# Fitting an antibody to the acidic helices and exposed strand of PqqD

The site posed a mixed chemical problem: carboxylates that prefer water lay among hydrophobic side chains, beside a strand with exposed backbone groups. The target was PqqD, the peptide chaperone of pyrroloquinoline quinone biosynthesis, from Alphaproteobacteria.

Target sequence: MSAVPRFKRGVKFRFDTVRDVWIILAPEKLFMPDEIAVEILKLVDGARTTDSIVDDLACRFDAPRETIANDVVAVLEDLSLRGAIQL

Starting antibody Fv: VH: EVQLVESGGGLVKPGGSLRLSCAASGFPFSFSTMHWVRQAPGKGLEWVSSISSVSGSTYYADSVKGRFTISRDNSGNSLFLQMNSLRVEDTAVYYCARHARFVVEDTPDDNFFNWGQGTLVTVSS VL: QSVLTQTPSASGTPGQRVTISCSGSRSNIGFLGVYWFQQFPGAAPQLLIYRNKIRPSGVPARFSGSKSDTSASLAISGLRSEDEAHYYCAAWDISRSEFVFGGGTKVTVL

Predicted complex (target, then binder):
């Protein structure tokens, strides 16, 4: 997992004070991630590799690395297919 | 519209087997975690098993471990539960449930959790 | 044996406010938050609240949720007879890698 994920041009991940949740703003859509997806997306900065994101979260959550890796890969692939993230 | 339709329930004797199915539509099935949740008559909800999205990692409640097997067919949008060595205490309505990581505002896929209507499994001599 | 502990019952008269509690731990409610499900007799559960306090489309504003540390609360203001149902809290438990339910709360409208 050496890919370096990043948000595509025109896509923003930010806290929305009106909804009181994190959101993904894309040109024609608003995505609402769940709490696990939010923590993954906070680490998507165009510099961290997918492996580095997994290592950080597995350490922070004190959770099995394979379980974290499954969640990270699934979130990033879903958003890539939806046009929000480039892998 | 998200739809989950369970089938395969019925009456079975202790020690018998059943295979439950859940047909899914209206969401990206392969990216959702899927659950089986059961409810014995007059009782609360009890988690039975989950299967993760991409990896297909499986998880089981201690009460069913070694007897039940969860599986999925992503190309056929289907979730399964193979139930072997059935016991009277397995009698319940079995629900298929979808657990999303994302919802999209103002679309039919706008709910993090969707439930089927359940299929009744009765284990009785 | 529920990982999440709920008040077993609650009641009120029409127009009153009813509050349901749910206690968990750092590995579930205290970490990833809580879902609330409503279940009418003979029907499947339905999502009522996610992320502690967010209502999906179609859920009336009289339902509100909150979280403090490892505990969560569901409030029904302006109680109506159609609110008579069972209510379940649920959460992902990161340490167990399981989705866990509370034991349920029966709400009765007097």
């Amino acid at each position: 997992m050496s890919a370096v994920p990043r948000f595509k041009r025109g896509v923003k991940f930010r806290f929305d004070t009106v909804r009181d949740v994190w959101i993904i703003l894309a040109p024609e859509k608003l995505f609402m991630p769940d709490e696990i997806a939010v923590e993954i997306l906070k680490l998507v900065d165009g510099a961290r590799t997918t492996d580095s994101i997994v290592d950080d979260l597995a350490c922070r959550f004190d959770a099995p690395r394979e379980t974290i890796a499954n969640d990270v890969v699934a979130v990033l692939e879903d958003l890539s297919l939806r046009g929000a993230i480039q892998l | 519209e998200v739809q989950l339709v369970e089938s395969g329930g019925g009456l079975v004797k202790p020690g018998g087997s059943l295979r439950l199915s859940c047909a899914a539509s209206g969401f990206p099935f392969s990216f959702s975690t899927m659950h089986w949740v059961r409810q014995a008559p007059g009782k609360g909800l009890e988690w039975v098993s989950s299967i993760s999205s991409v990896s297909g990692s499986t998880y089981y409640a201690d009460s069913v471990k070694g007897r039940f097997t969860i599986s999925r067919d992503n190309s056929g949008n289907s979730l399964f539960l193979q139930m072997n060595s059935l016991r009277v205490e397995d009698t319940a309505v079995y629900y298929c449930a979808r657990h999303a990581r994302f919802v999209v505002e103002d679309t039919p896929d706008d709910n993090f959790f969707n439930w089927g209507q359940g299929t009744l499994v009765t284990v009785s001599s | 044996q529920s990982v999440l502990t709920q008040t077993p019952s609650a009641s009120g008269t029409p127009g009153q406010r009813v509050t349901i509690s749910c206690s968990g731990s750092r590995s579930n409610i205290g970490f990833l938050g809580v879902y609330w499900f409503q279940q009418f007799p003979g029907a499947a559960p339905q999502l009522l609240i996610y992320r502690n306090k967010i209502r999906p489309s179609g859920v009336p504003a009289r339902f509100s949720g909150s979280k403090s540390d490892t505990s969560a609360s569901l409030a029904i203001s302006g109680l109506r007879s159609e609110d008579e149902a069972h209510y379940y809290c649920a959460a992902w438990d990161i340490s167990r890698s399981e989705f866990v339910f509370g034991g349920g709360t029966k709400v009765t409208v007097l």

All structures and outcomes here were computed, with effects judged from predicted interfaces rather than measured. Numbering runs sequentially along each chain, not by an antibody scheme. Antibody residues are labelled heavy or light; all others belong to the target.

## CDR-H3 and the acidic patch

The first design was heavy Arg101→Ser + light Leu32→Ile. The arginine had formed salt bridges with target Asp34 and Asp71 and lain against Ile36 and Val75; the leucine had touched Ile36. This was probably a worse binder than the start. Heavy Ser101 kept only a backbone hydrogen bond to Asp34, while light Ile32 touched Glu35 and Ile36. Leaving the aspartates without a partner may have been the cost.

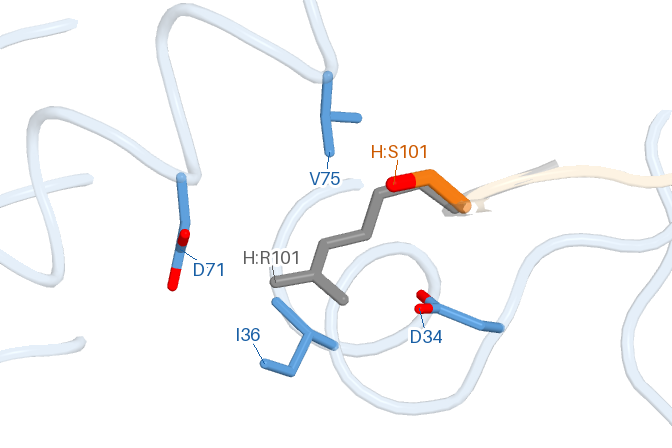
Heavy Arg101→Ser near target Asp34, Ile36, Asp71 and Val75, with the old side chain gray, the new one orange and target residues blue. Only one of the repeated predictions is pictured each time, with dashes for its possible hydrogen bonds; only those that persist from model to model count as bonds in the text.

Heavy Arg101→Gly + light Trp92→Arg replaced the same arginine and a tryptophan with no steady contact. This binder was expected to hold about as avidly as the start, which remained the working design. Glycine kept the backbone bond, and light Arg92 paired with Asp71, suggesting that another loop could supply the missing charge.

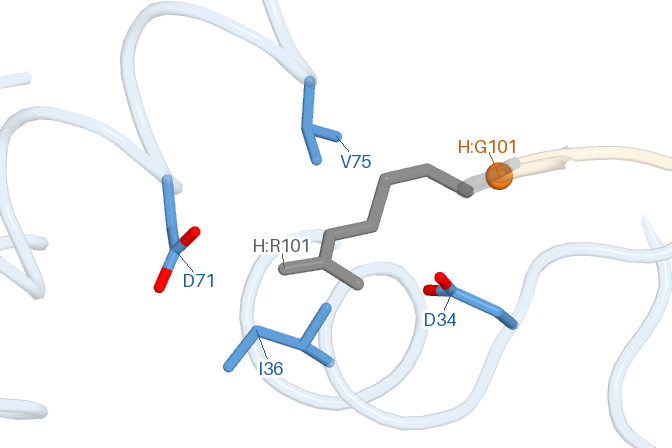
Heavy Arg101→Gly near target Asp34, Ile36, Asp71 and Val75.

## CDR-H2 and the helix around Asn70

In heavy Ser57→Leu + light Ile94→His, the serine had hydrogen-bonded to target Asn70 and the isoleucine had touched Ala63. The pair was flagged as probably tighter and became the working design. Heavy Leu57 lay against Glu66 and Thr67, heavy Tyr59 gained a hydrogen bond to Thr67, and light His94 made no steady contact. Better coverage of the helix may have helped, though neither replacement was tested alone.

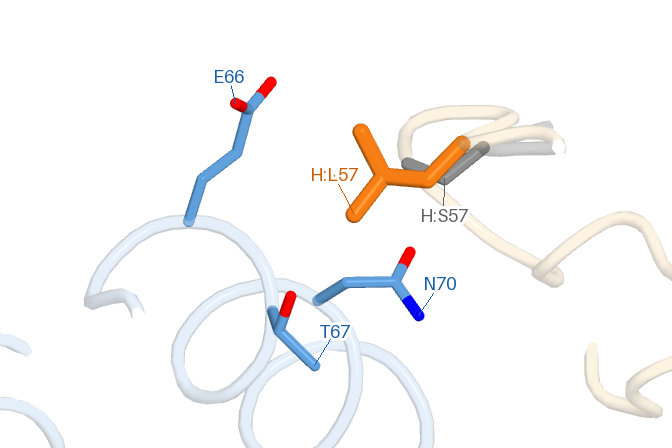
Heavy Ser57→Leu near target Glu66, Thr67 and Asn70.

Next came heavy Pro28→Asp + heavy Ser53→Met. The proline had grazed Arg82, and the serine Asn70 and Ala74. Predicted binding was about as tight as the working design's. Heavy Met53 gained contact with Ala74 as heavy Val54 lost it, apparently an even trade, while heavy Asp28 sat near the like charge of Asp78.

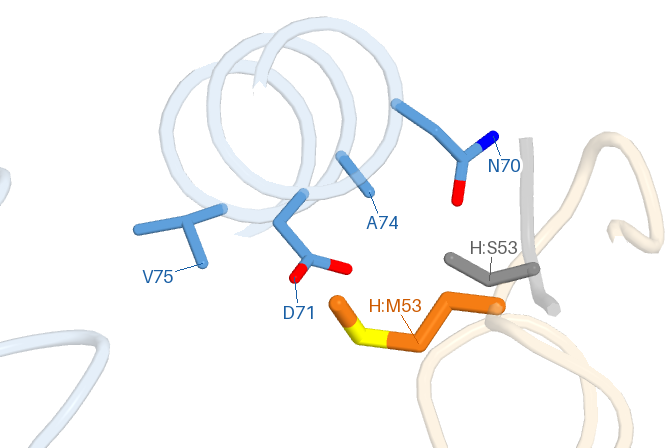
Heavy Ser53→Met near target Asn70, Asp71, Ala74 and Val75.

Heavy Ser55→Tyr + heavy Phe112→Thr removed a serine bonded to Asn70 through backbone and side chain, and a ring resting on Pro33 and Asp34. The outcome was a large predicted loss of binding. The complex could not be placed reliably; crowding at Asn70 or loss of the ring could have been responsible.

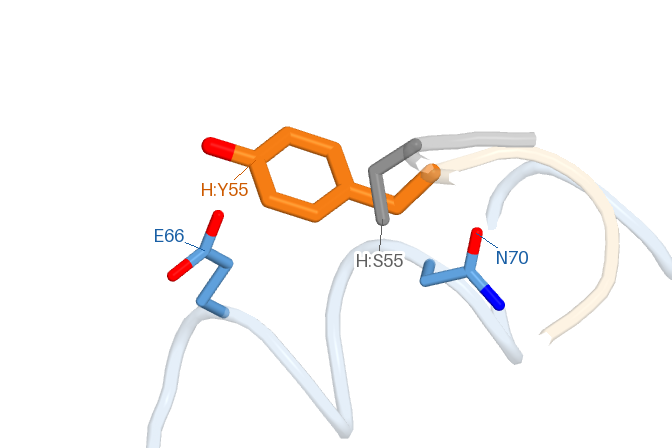
Heavy Ser55→Tyr laid onto the earlier pose, near target Glu66 and Asn70.

## The aromatic residues of CDR-H1 and CDR-H3

Heavy Phe31→Lys + heavy Arg101→Lys changed the ring covering Glu77, Asp78 and Leu81, and the arginine bridging both aspartates. Modelled recognition was far poorer than in the working design. Heavy Lys31 touched only Asp78, and heavy Lys101 kept a salt bridge only to Asp71. Positive charge apparently could not substitute for shape, even on this acidic surface.

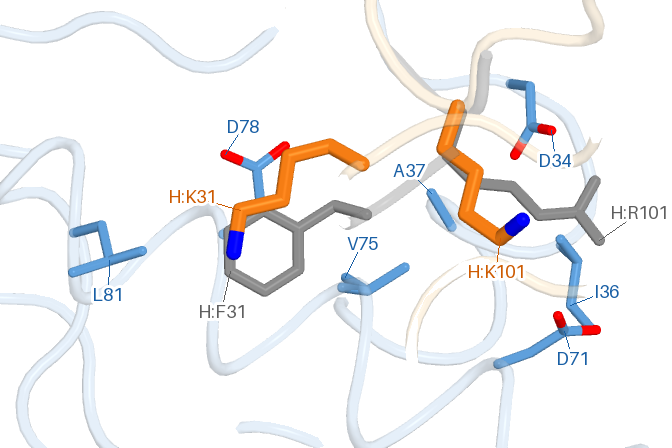
Heavy Arg101→Lys + heavy Phe31→Lys near target Asp34, Asp71, Val75, Asp78 and Leu81.

Heavy Phe112→Trp + light Ile54→Val altered the contacts with Pro33 and Asp34, and with Val21, respectively. This was probably a neutral change. Tryptophan hydrogen-bonded to the Met32 backbone but left Pro33, and valine still reached Val21, so gains and losses may have balanced.

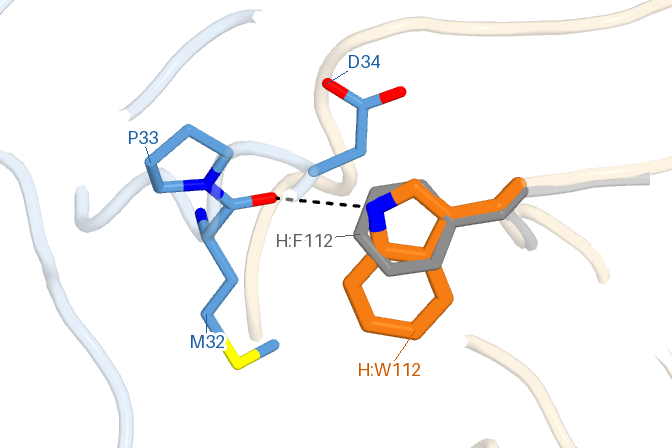
Heavy Phe112→Trp near target Met32, Pro33 and Asp34.

Heavy Ser30→Asp + heavy Phe31→Asp replaced a serine without steady contacts and the ring over Glu77, Asp78 and Leu81. The binder was expected to hold far less avidly than the working design. No dependable arrangement emerged, plausibly because two carboxylates faced an acidic helix and the hydrophobic cover was gone.

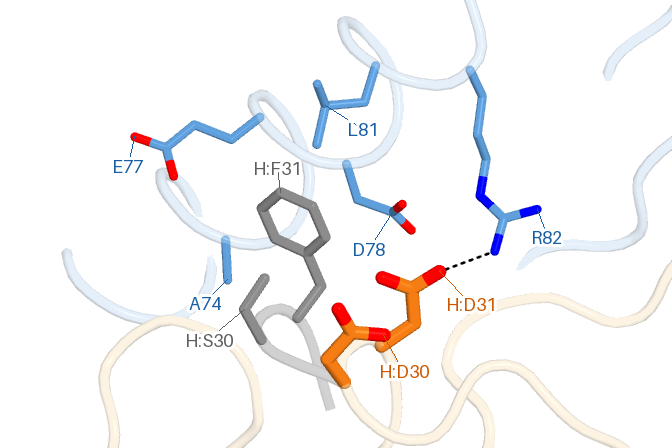
Heavy Phe31→Asp + heavy Ser30→Asp near target Glu77, Asp78, Leu81 and Arg82.

## The strand edge and neighbouring loops

In heavy Ser53→Tyr + heavy Glu105→Phe, the serine had only brushed the helix, while the glutamate had paired with Arg19 and bonded to the Leu30 backbone. The pair was probably looser than the working design. Heavy Tyr53 reached Ala74; heavy Phe105 kept the backbone bond and spread over target Arg19, Leu30, Phe31 and Met32. The extra packing may not have repaid the lost salt bridge.

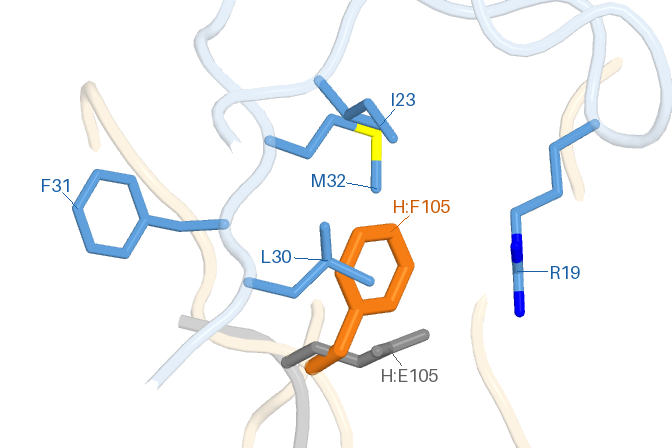
Heavy Glu105→Phe near target Arg19, Leu30, Phe31 and Met32.

Heavy Arg101→His + light Phe31→Tyr was evaluated next, replacing the bridging arginine and a ring that scarcely reached Phe61. The result was a tighter predicted binder, and both replacements were carried forward. Heavy His101 bonded to Asp34 through backbone and side chain and touched Val75, while heavy His99 also bonded to Asp34. Light Tyr31 settled against Phe61 and Ala63. Hydrogen bonding evidently could stand in for the salt bridges, although the credit could not be divided.

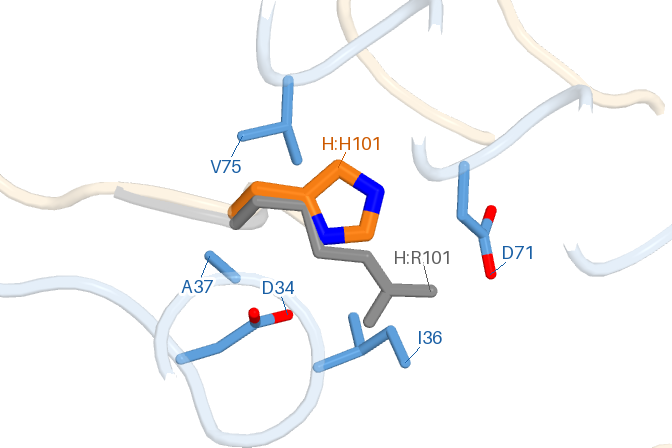
Heavy Arg101→His near target Asp34, Ile36, Asp71 and Val75.

Heavy Ser52→Thr + heavy Leu57→Phe changed a hydrogen-bond partner of Asn70 and the leucine on Glu66. No real change in binding was predicted. Both new residues touched Asn70, and the ring kept Glu66, perhaps offsetting the hydrogen bonds lost from heavy positions 52, 55 and 59.

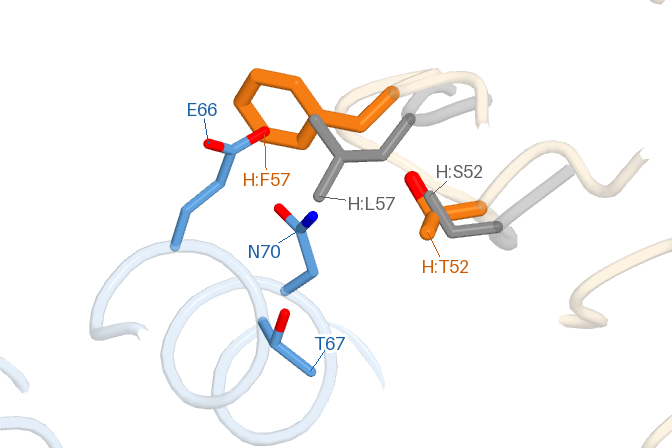
Heavy Leu57→Phe + heavy Ser52→Thr near target Glu66, Thr67 and Asn70.

Heavy His101→Gly + light His94→Ile removed the histidine bonded to Asp34 and another that skimmed Phe61, Asp62 and Pro64. Computed recognition fell far below the working design's. The antibody shifted: light Ile94 met Ala63, Thr67 and Ile68, but heavy Gly101 lost steady contact and heavy Phe31 left Glu77 and Asp78. Unlike the earlier glycine variant, this one had no light Arg92 to compensate, which may have mattered.

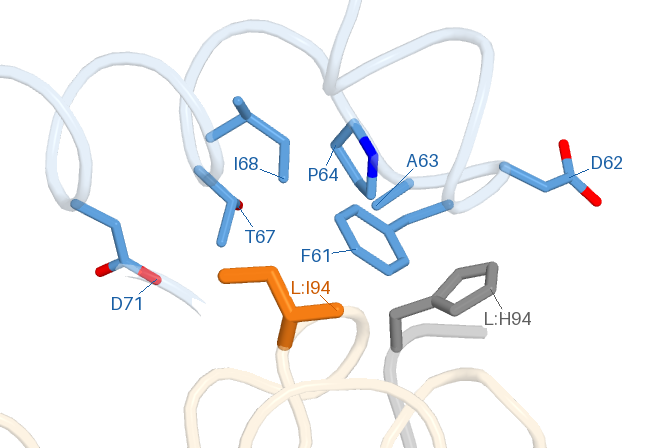
Light His94→Ile near target Phe61, Asp62, Ala63, Pro64, Thr67 and Ile68.

## The helical face and the hydrophobic patch

In heavy Ser53→His + heavy Val103→Met, the serine had lightly touched Asn70 and Ala74, and the valine had packed and backbone-bonded to Met32. This was probably a worse binder. Methionine preserved both interactions, but heavy His53 took over Val73 and Ala74 from heavy Val54, and heavy Ser55 lost its backbone bond. The larger residue seemed to displace its neighbours.

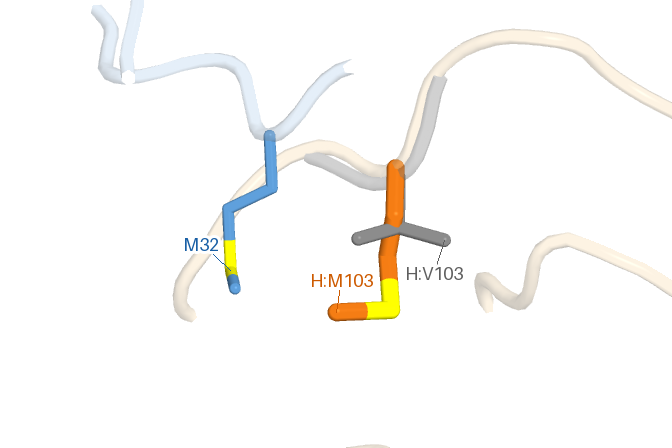
Heavy Val103→Met near target Met32.

Heavy Tyr59→His + heavy Phe102→Tyr changed the partner of Thr67 and a ring nestled among Ile24, Pro33, Ala37, Val75 and Leu79. Binding was expected to be far less avid. Heavy His59 made no steady contact. Heavy Tyr102 bonded to Asp78 and Arg82 but left Ile24, Ala37 and Val75, suggesting that its hydroxyl drew it away from the hydrophobic patch.

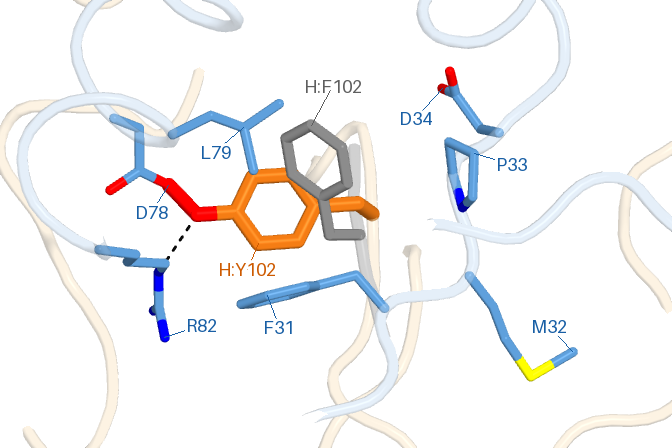
Heavy Phe102→Tyr near target Phe31, Pro33, Asp78, Leu79 and Arg82.

Heavy Ser55→Phe + heavy Tyr59→Ile replaced residues hydrogen-bonded to Asn70 and Thr67. The pair was flagged as probably far looser than the working design. It yielded no trustworthy complex; neither new side chain could hydrogen-bond, and a ring at heavy position 55 may again have crowded the helix.

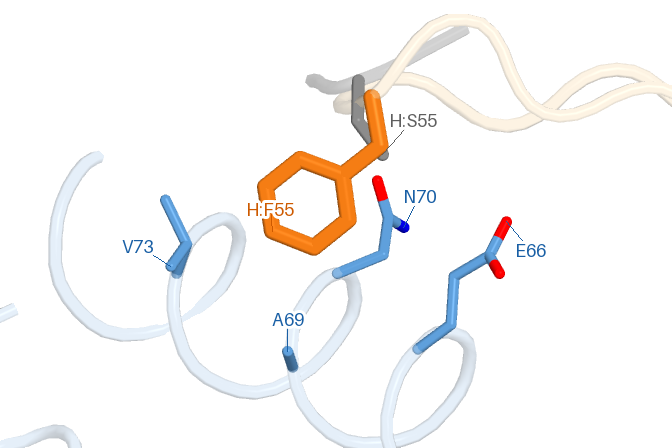
Heavy Ser55→Phe laid onto the earlier pose, near target Glu66, Ala69, Asn70 and Val73.

Heavy Phe112→Met + light Tyr31→Phe altered the rings on Pro33 and Asp34, and on Phe61 and Ala63. The modelled binder was about as tight as the working design. Heavy Met112 retained Asp34, and light Phe31 merely grazed Glu35. A new salt bridge from light Lys53 to Asp20 may have compensated, and the light-chain hydroxyl appeared dispensable here.

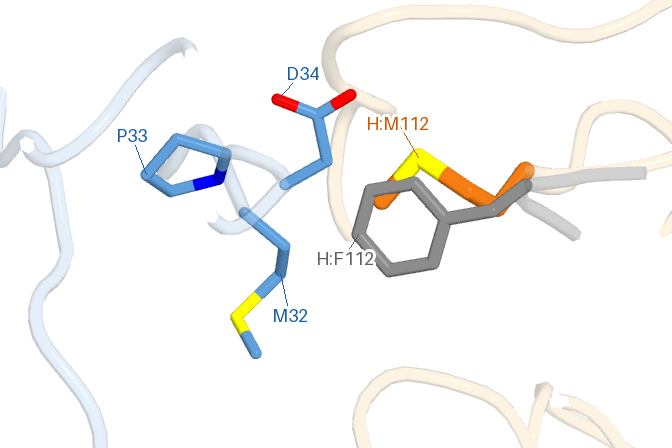
Heavy Phe112→Met near target Met32, Pro33 and Asp34.

Heavy Phe102→Ile + light Tyr50→Trp replaced the ring in the hydrophobic patch and a framework tyrosine touching Asp34. The outcome was a predicted gain in binding, and this became the working design. Heavy Ile102 lay against target Phe31, Pro33, Val75 and Leu79, heavy His101 gained Ile36, and light Trp50 only brushed Glu35. A compact branched side chain may have seated the loop better, but the contacts did not clearly explain the gain.

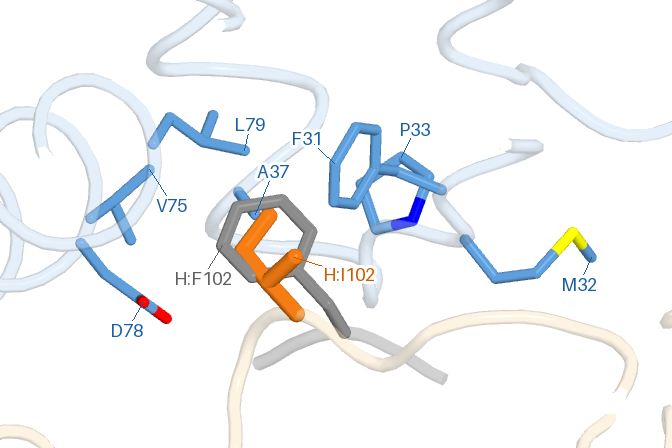
Heavy Phe102→Ile near target Phe31, Pro33, Val75 and Leu79.

## The interface as a whole

The best design carried heavy Ser57→Leu + Arg101→His + Phe102→Ile and light Phe31→Tyr + Tyr50→Trp + Ile94→His. It was predicted to bind far better than the start, with a confidently modelled interface in which light His94 now bonded to the Asp62 backbone.

Final sequence: VH: EVQLVESGGGLVKPGGSLRLSCAASGFPFSFSTMHWVRQAPGKGLEWVSSISSVSGLTYYADSVKGRFTISRDNSGNSLFLQMNSLRVEDTAVYYCARHAHIVVEDTPDDNFFNWGQGTLVTVSS VL: QSVLTQTPSASGTPGQRVTISCSGSRSNIGYLGVYWFQQFPGAAPQLLIWRNKIRPSGVPARFSGSKSDTSASLAISGLRSEDEAHYYCAAWDHSRSEFVFGGGTKVTVL

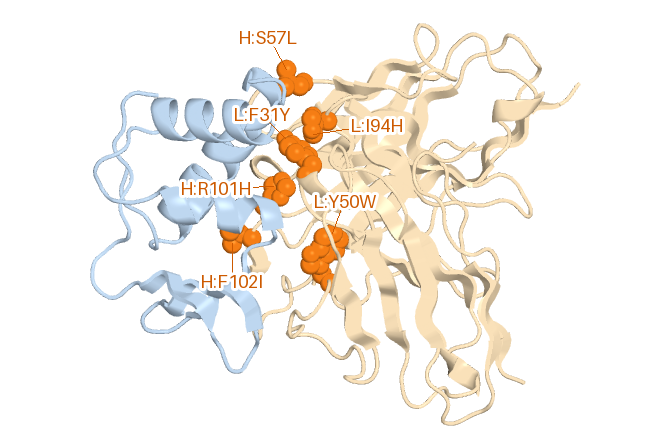
The final complex, with the target pale blue, the binder pale orange and side chains that differ from the start as orange spheres.

The predictions favored a CDR-H3 whose backbone paired with target Leu30, Met32 and Asp34 through heavy positions 105, 103 and 101. Its side chains did best with histidine at 101 beside Asp34, a wholly nonpolar residue at 102 against Pro33, Val75 and Leu79, and glutamate retained at 105. Along the helix, they favored phenylalanine at heavy 31 over Glu77, Asp78 and Leu81, small residues at heavy 53 and 55 near Asn70, leucine or phenylalanine at heavy 57, and tyrosine at heavy 59 for Thr67.

Since every replacement was tested in a pair, the warnings remained inferences. The predictions argued against charge at heavy 31, rings at heavy 53 or 55, a hydroxyl at heavy 102, and shrinking heavy 101 without giving the acidic patch another partner.